Designing an antibody Fv against a RelE/ParE family toxin

The starting design is an antibody Fv, made of a VH and a VL chain, and it has no reliably predicted way of sitting on its target, a type II toxin-antitoxin system RelE/ParE family toxin from Eubacteriales. Every structure and binding outcome here comes from prediction, and none is measured.

Target sequence: MAYSVIMLPAAEEDYREILRYLDRRFESPQAIRTLNQRLREALENLRETPRMYAFSTDEVLRQRGYHKFLIGNYVVLFQIDETNQVVEIYRIFHGSQNYAKYL

Starting design: VH: EVKLVESGGGLVQPGGSLRLACATSGFNFKFFVMSWVRQPPGKALEWLGFIRSERQGSTTEYSASVKGRFTISRDNSQSSLYLQMNTLRAEDSATYYCARYADWPFWNLAYWGQGTLVTVSA VL: DIVMTQSPSSLAVSAGEKVTMNCKSSQSLLDRAIQEYLLAWYQQKPGQSPKLLIYWGDDRASGVPDRFTGSGSGTDFALTISSVQAEDLAVYYCKQSLNGITFGGGTKLEIK

Predicted structure:
């Protein structure tokens, strides 16, 4: 059975901030469209097989039940709600950030 | 399987009121933005408005054509969407669809009910 | 308000033929933040509810056959069916979602 994937408001804002940064820094529509495609593909994987992505390697986040996957240099943090068959995408950070502090 | 079933359509007089319901199943309703879309017989689709998810506060927005006359509401415990239509006019005669937005990218109406017919006639 | 204009209003073709129908918006549908065109195509077969075919101008929705192709940019968009089949008998609607939601008037496709 497929899961529903829900992008939480904070994750939506995180993603829009990332796209605004890429637009300002590089002025490259292709970079943005490539990231959109990578996210789309990852969301399809989440709908079918959400557990294919590992728990976060950060000990605090792992204990709180966060999984992660990458799109380019960005880390997407999510949780699986088995009861509701929903994957909730919580935040999207650059891979160099210390993102545990912002959760 | 995602299912949306509209009900409550029928014949009503101009100036009257009618309440439509949309029973949903096969997905966790409270997490999704929902819309009503209508289609007069033989004419184009017209978006009416949406209601945001529970987490987003279930806030609503409406098209100019129905703002002030129509109210969208939801009962998340019953997985049901509603459309309250007041001050009905002949031009409100249409098939009314409930629809669910895609989870991502947003603003695409990925799932539709079969519709319920509303006829406003003297 | 963004006006959506579809052409032709109807057309009839034989099975196996290629069909192109057009959608024009009164302003560009480019969302600068996401660099995608917020244009979608819907298929409505007789007696049925609409079905999403294409989003972001040229991305096929899940389960949509390869013969359906979206194209275009700016204000001018097209839906092409490379080899029309009998089950493609429908009205096709374009829809913008850049500012509110507006559907076009539709293009009715008939199969001879």
């Amino acid at each position: 059975m497929a899961y529903s994937v829900i992008m939480l408001p904070a994750a939506e804002e995180d993603y829009r901030e990332i796209l605004r940064y890429l637009d300002r820094r590089f002025e490259s529509p292709q970079a943005i469209r490539t990231l959109n495609q990578r996210l789309r593909e990852a969301l399809e994987n989440l709908r079918e097989t959400p557990r294919m992505y590992a728990f976060s390697t950060d000990e605090v986040l792992r204990q709180r039940g966060y999984h992660k996957f990458l799109i380019g240099n960005y880390v997407v943090l999510f949780q699986i709600d088995e009861t509701n068959q929903v994957v909730e995408i919580y935040r999207i950070f650059h891979g160099s950030q210390n993102y545990a502090k912002y959760l | 399987e995602v299912k949306l079933v509209e009900s409550g359509g029928g014949l009503v007089q101009p100036g009257g009121s009618l309440r439509l319901a949309c029973a949903t199943s096969g997905f966790n309703f409270k997490f999704f933005v929902m819309s009503w879309v209508r289609q007069p017989p033989g004419k184009a689709l017209e978006w009416l408005g949406f209601i945001r998810s529970e987490r987003q506060g279930s806030t609503t927005e409406y098209s100019a054509s129905v703002k002030g006359r129509f109210t969208i509401s939801r009962d998340n415990s019953q997985s049901s969407l509603y459309l309250q239509m007041n001050t009905l006019r002949a031009e409100d005669s249409a098939t009314y669809y409930c629809a669910r937005y895609a989870d991502w990218p947003f603003w695409n109406l990925a799932y539709w009910g079969q519709g319920t017919l509303v006829t406003v006639s003297a | 308000d963004i006006v959506m204009t579809q052409s032709p209003s109807s057309l009839a073709v034989s099975a196996g033929e290629k069909v192109t129908m057009n959608c024009k918006s009164s302003q560009s549908l480019l969302d600068r933040a996401i660099q995608e065109y917020l244009l979608a195509w819907y298929q409505q077969k007789p007696g049925q509810s609409p079905k999403l075919l294409i989003y972001w101008g040229d991305d096929r929705a899940s389960g949509v056959p390869d013969r359906f192709t979206g194209s275009g940019s700016g204000t001018d968009f097209a839906l092409t069916i490379s080899s029309v089949q009998a089950e493609d008998l429908a009205v096709y609607y374009c829809k913008q979602s850049l500012n509110g939601i507006t559907f076009g008037g539709g293009t009715k496709l008939e199969i001879k």

Binder residues are marked VH or VL and numbered sequentially along each chain; unmarked residues belong to the target. Each variant is built on, and compared with, the best design so far, called the baseline.

1. Problem: Is VL A33V, in CDR-L1, a swap I'd regret ordering? Solution: No, predicted binding improves greatly. Where the alanine design has no dependable pose, valine rests against the helical residues R16, L19 and R20. Its two extra carbons probably give the loop a nonpolar foothold on the leucine and the arginine stems. This variant becomes the baseline.

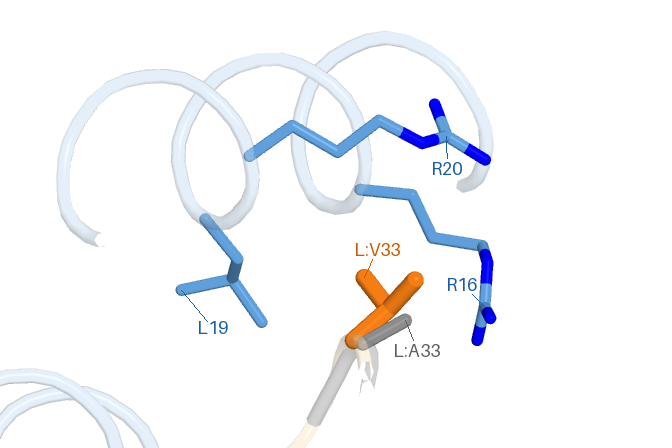
VL A33V beside R16, L19 and R20, with the old side chain gray, the new one orange and target residues blue. In every panel, a dashed line is a polar contact in that particular model; some don't hold up in repeat predictions, and the text doesn't count them.

2. Problem: Determine whether binding rises after VH F31N, in CDR-H1. Solution: No, it is predicted to fall sharply. Phenylalanine covers the strand residues I6 and V86 and the loop residue N84. Asparagine keeps only I6 of these and adds a hydrogen bond to E88. A small polar group seems a poor substitute for a ring on this largely nonpolar patch.

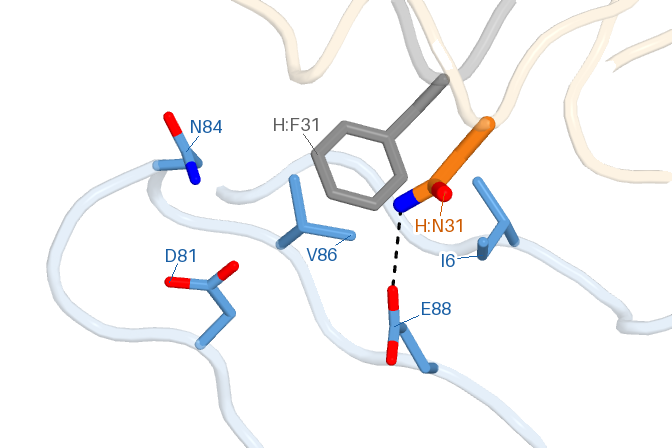
VH F31N with I6, D81, N84, V86 and E88.

3. Problem: Up, down or flat: how does VH F31Y affect binding? Solution: Flat, by prediction. Tyrosine still lies on I6 and V86, though it lets go of N84, and VL Y55 gains a hydrogen bond to R40. Keeping the ring appears to preserve what matters here. The baseline stays.

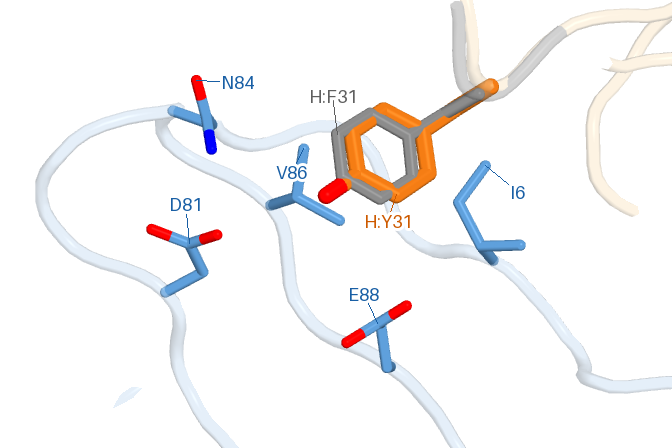
VH F31Y with I6, D81, N84, V86 and E88.

4. Problem: If a variant with VH F32L in CDR-H1 and VH R100E in CDR-H3 were built, would it beat the baseline? Solution: Probably not; its predicted binding falls short. Phenylalanine lies against S4 and I6, whereas leucine only grazes S4. Glutamate loses the arginine's faint touch on S4. The binder shifts, bringing VH W104 onto E12 and Y15 but taking VH D103 off V5 and VH R55 off L8. A weaker hold on the strand may be the cost, though neither swap can be singled out.

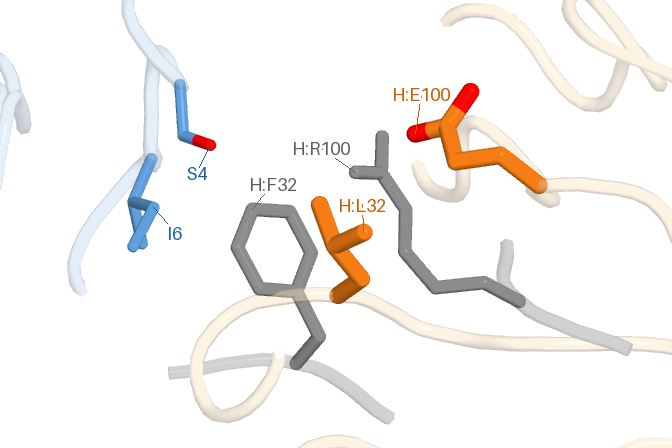
VH F32L and VH R100E with S4 and I6.

5. Problem: Should I prioritize VH D103H, in CDR-H3? Solution: No, predicted binding drops steeply. Aspartate sits against V5, hydrogen-bonds to its backbone and forms a salt bridge with the helical R47. Histidine makes no lasting contact. The negative charge likely anchors this loop between strand and helix, which a mostly neutral ring cannot do.

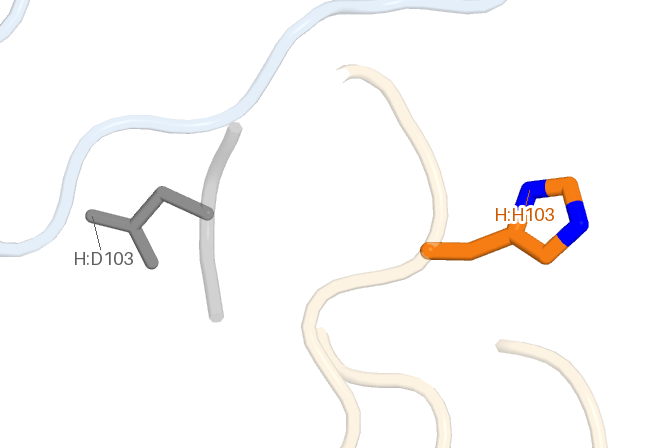
VH D103H, with the old binder laid onto the new pose and no target residue near enough to draw.

6. Problem: Would I regret ordering VH F32Y together with VH D103H? Solution: Probably; predicted binding gets much worse. Tyrosine keeps the phenylalanine's contacts with S4 and I6 and adds a hydrogen bond to S4. Histidine now reaches I6, but the aspartate's links to V5 and R47 are gone. Since VH D103H also does badly alone, it is the likelier cause, and the tyrosine does not rescue it.

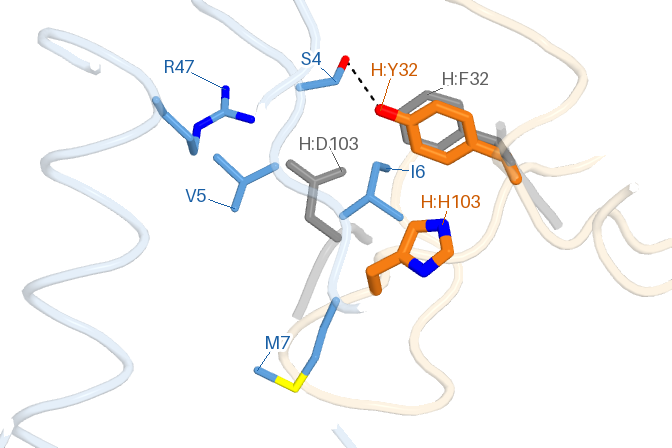
VH F32Y and VH D103H with S4, V5, I6, M7 and R47.

7. Problem: Determine whether binding rises after VL I34F, in CDR-L1. Solution: Yes, it rises in the prediction. Isoleucine leans on L19, while phenylalanine spreads over Y15, R16 and L19; both keep a backbone hydrogen bond to N36. The backbone of VL Q35 also gains a hydrogen bond to R33. Broader cover of the helix apparently outweighs losing the salt bridge from VL D31 to R16 and the contact of VL V33 with R20. This variant becomes the baseline.

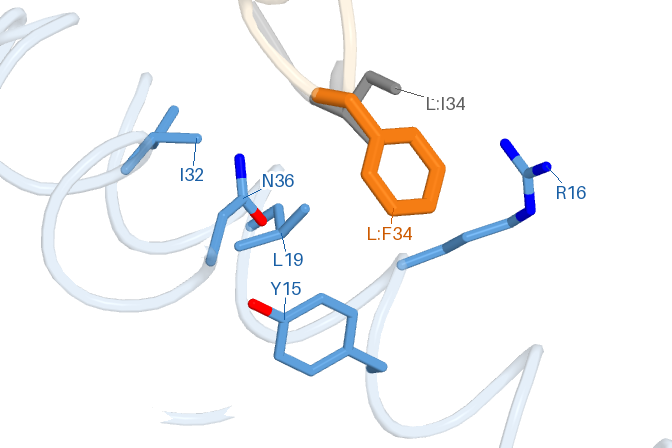
VL I34F with Y15, R16, L19, I32 and N36.

8. Problem: Up, down or flat: what does VH D103W with VL E36D, in CDR-L1, do to binding? Solution: Down, and far down, by prediction. Tryptophan trades V5 and R47 for contact with M7 and E12, including a hydrogen bond to E12. At VL 36, glutamate has a salt bridge with R33 and a hydrogen bond to N36, while the shorter aspartate merely brushes R40. Two charge pairs vanish together, so either swap could be responsible.

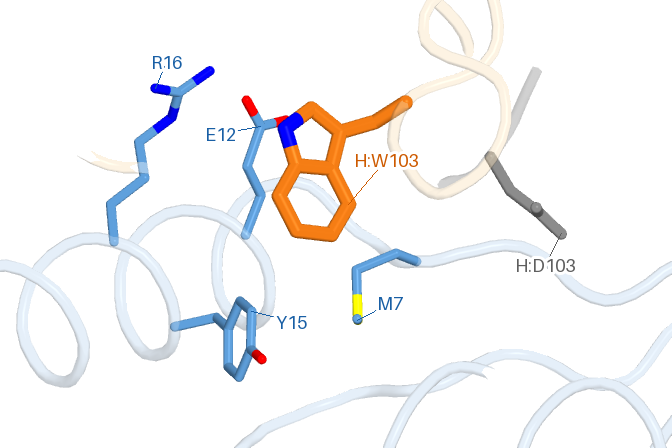
VH D103W with M7, E12, Y15 and R16, the old binder laid onto the new pose.

9. Problem: If the VH D103E variant were built, would it beat the baseline? Solution: Probably not; they are predicted to be about even. Glutamate keeps the V5 contact and the R47 salt bridge but loses the hydrogen bond to the V5 backbone. The backbone of VH W104 also loses its bond to R47. Set beside histidine and tryptophan, this suggests that charge matters more than those hydrogen bonds. Aspartate stays.

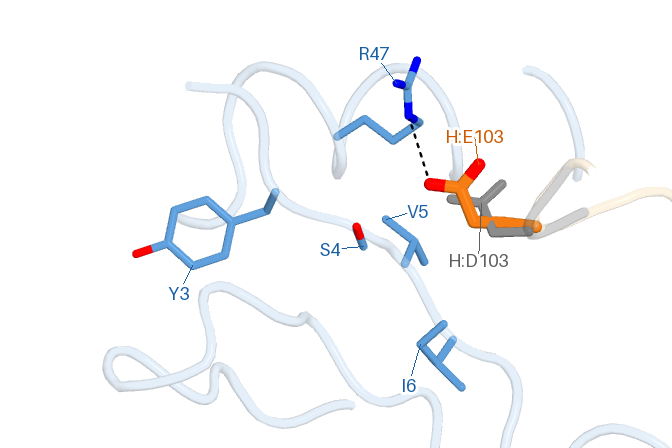
VH D103E with Y3, S4, V5, I6 and R47.

10. Problem: Should I prioritize VH R100I with VL Q35E, in CDR-L1? Solution: No, predicted binding falls a long way. Isoleucine has no stable contact where arginine skims S4. Glutamate stays on the helical P29 and I32, as glutamine does, but loses the backbone hydrogen bond to R33 and puts a negative charge near D23. The binder shifts, and VH D103 comes away from both V5 and R47. Repulsion and the lost anchor could both contribute.

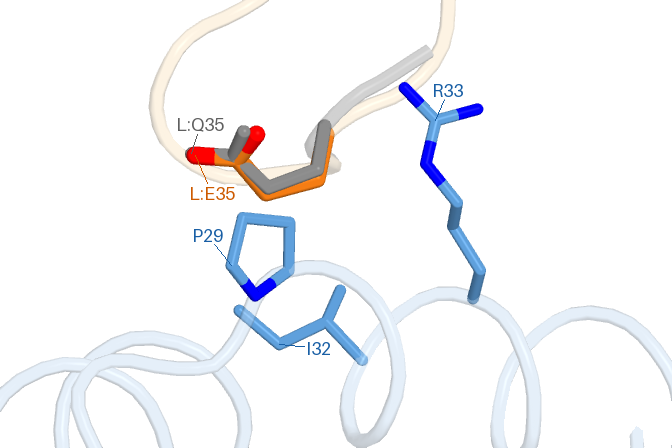
VL Q35E with P29, I32 and R33.

11. Problem: Is VL Q35E alone something I'd regret ordering? Solution: Probably; predicted binding gets worse. Again P29 and I32 stay in contact, the R33 hydrogen bond goes, and the new acid sits near D23, which likely repels it. The drop is smaller than in the previous variant, suggesting that VH R100I adds harm of its own.

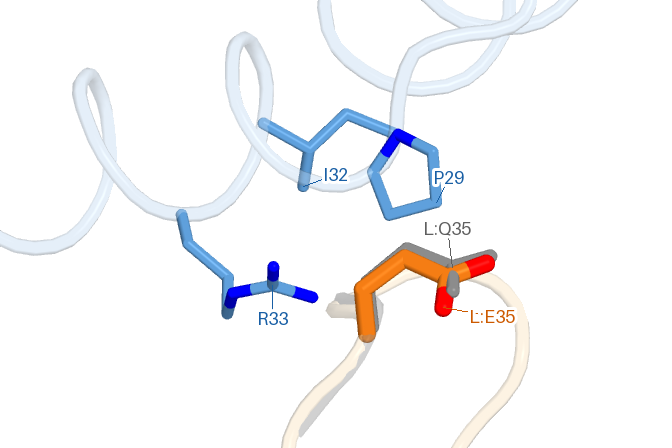
VL Q35E with P29, I32 and R33.

12. Problem: Determine whether binding rises after VL Y55F, in the framework. Solution: No, it is predicted to stay flat. Either ring lies against the helical R40, so the hydroxyl seems dispensable. VL Q35 loses its backbone bond to R33 at no evident cost. Tyrosine stays.

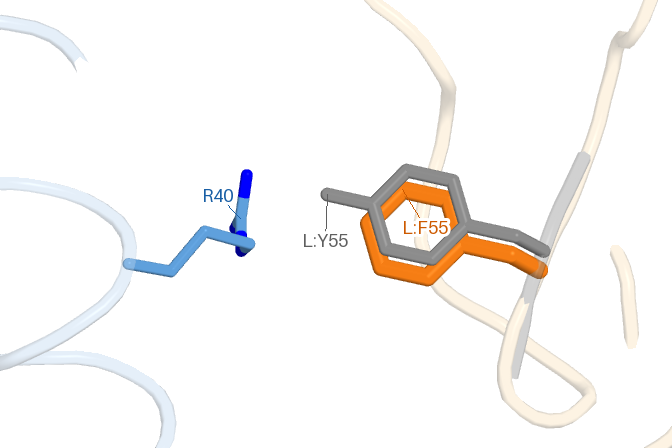
VL Y55F with R40.

13. Problem: Up, down or flat: how does VL E36A with VL D58T, in CDR-L2, affect binding? Solution: Sharply down, in the model. Both original acids form salt bridges with R33, and the glutamate also hydrogen-bonds to N36. Neither replacement holds on to the target, and VL Y55 leaves R40. R33 probably needs an acidic partner, though this pair cannot show which acid matters more.

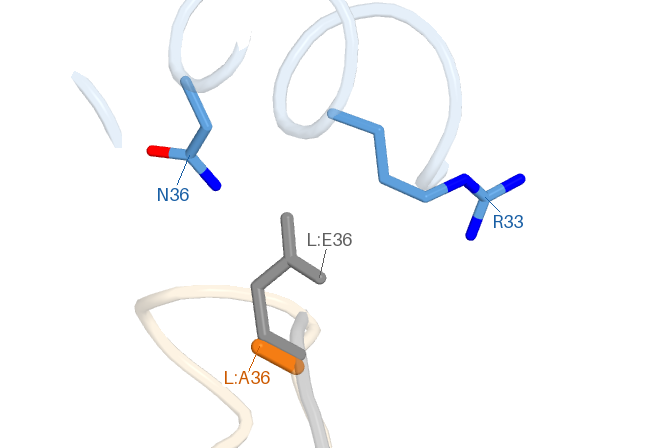
VL E36A with R33 and N36.

14. Problem: If the VH R100K variant were built, would it outdo the baseline? Solution: Probably not; predicted binding is about level. Lysine gives up the marginal touch on S4, and a few contacts change elsewhere. Glutamate and isoleucine here both accompany a shifted pose, so a long, positive side chain may help shape CDR-H3, although both come with a second swap. Arginine stays.

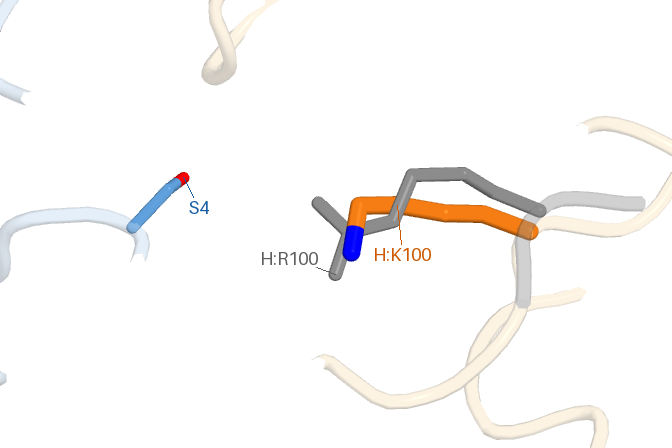
VH R100K with S4.

15. Problem: Should I prioritize VH F31Y with VH F32H? Solution: Yes, predicted binding rises. Tyrosine keeps I6, N84 and V86 and adds a hydrogen bond to N84. Histidine exchanges packing against S4 and I6 for a hydrogen bond to S4. VL Y55 gains a hydrogen bond to R40, though two backbone bonds are lost elsewhere and VH R100 nears the like-charged R47. The new polar links plausibly explain the gain. VH F31Y alone is neutral on an earlier baseline, but histidine is never tried alone, so the credit goes to the pair. This variant becomes the baseline.

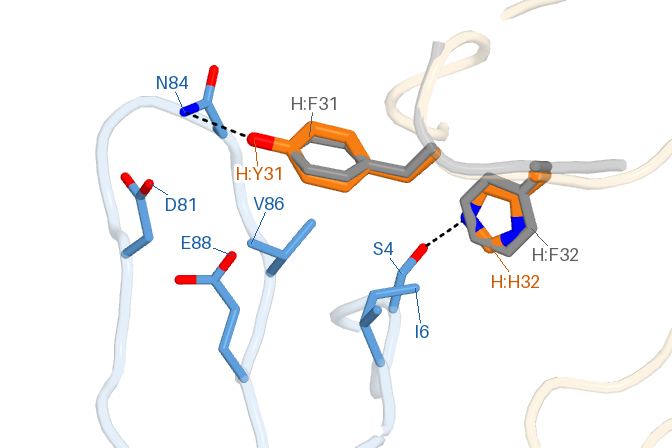
VH F31Y and VH F32H with S4, I6, D81, N84, V86 and E88.

The best design carries VL A33V, VL I34F, VH F31Y and VH F32H. It has a confidently modelled interface and is predicted to bind far better than the start.

Final design: VH: EVKLVESGGGLVQPGGSLRLACATSGFNFKYHVMSWVRQPPGKALEWLGFIRSERQGSTTEYSASVKGRFTISRDNSQSSLYLQMNTLRAEDSATYYCARYADWPFWNLAYWGQGTLVTVSA VL: DIVMTQSPSSLAVSAGEKVTMNCKSSQSLLDRVFQEYLLAWYQQKPGQSPKLLIYWGDDRASGVPDRFTGSGSGTDFALTISSVQAEDLAVYYCKQSLNGITFGGGTKLEIK

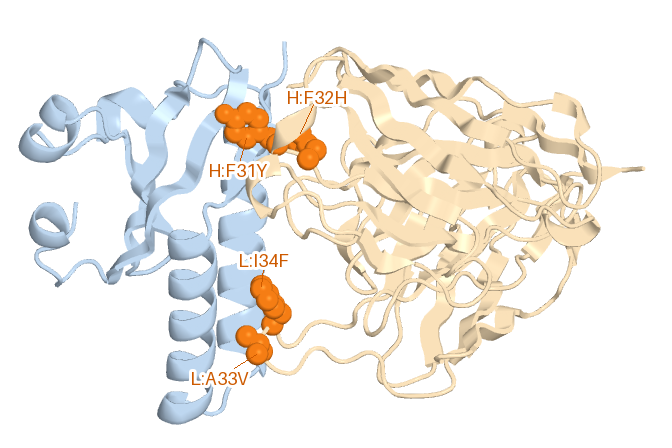
The final complex, with the target pale blue, the binder pale orange and the side chains that differ from the start as orange spheres.

On this target's helices, the predictions favor nonpolar cover: valine at VL 33 and phenylalanine at VL 34 over Y15, R16 and L19, and an aromatic ring at VL 55 against R40. VH W104, never varied, lies across N36, L39, R40 and L43. On the strands, they favor a ring at VH 31 over I6 and V86, best as tyrosine paired with a VH 32 histidine that hydrogen-bonds to S4.

They also favor an acid at VH 103 for R47, keeping VL E36 and VL D58 for R33, neutral glutamine at VL 35 and a basic residue at VH 100. The changes to avoid are a small polar residue at VH 31, a negative charge near D23, and stripping R47 or R33 of their acidic partners.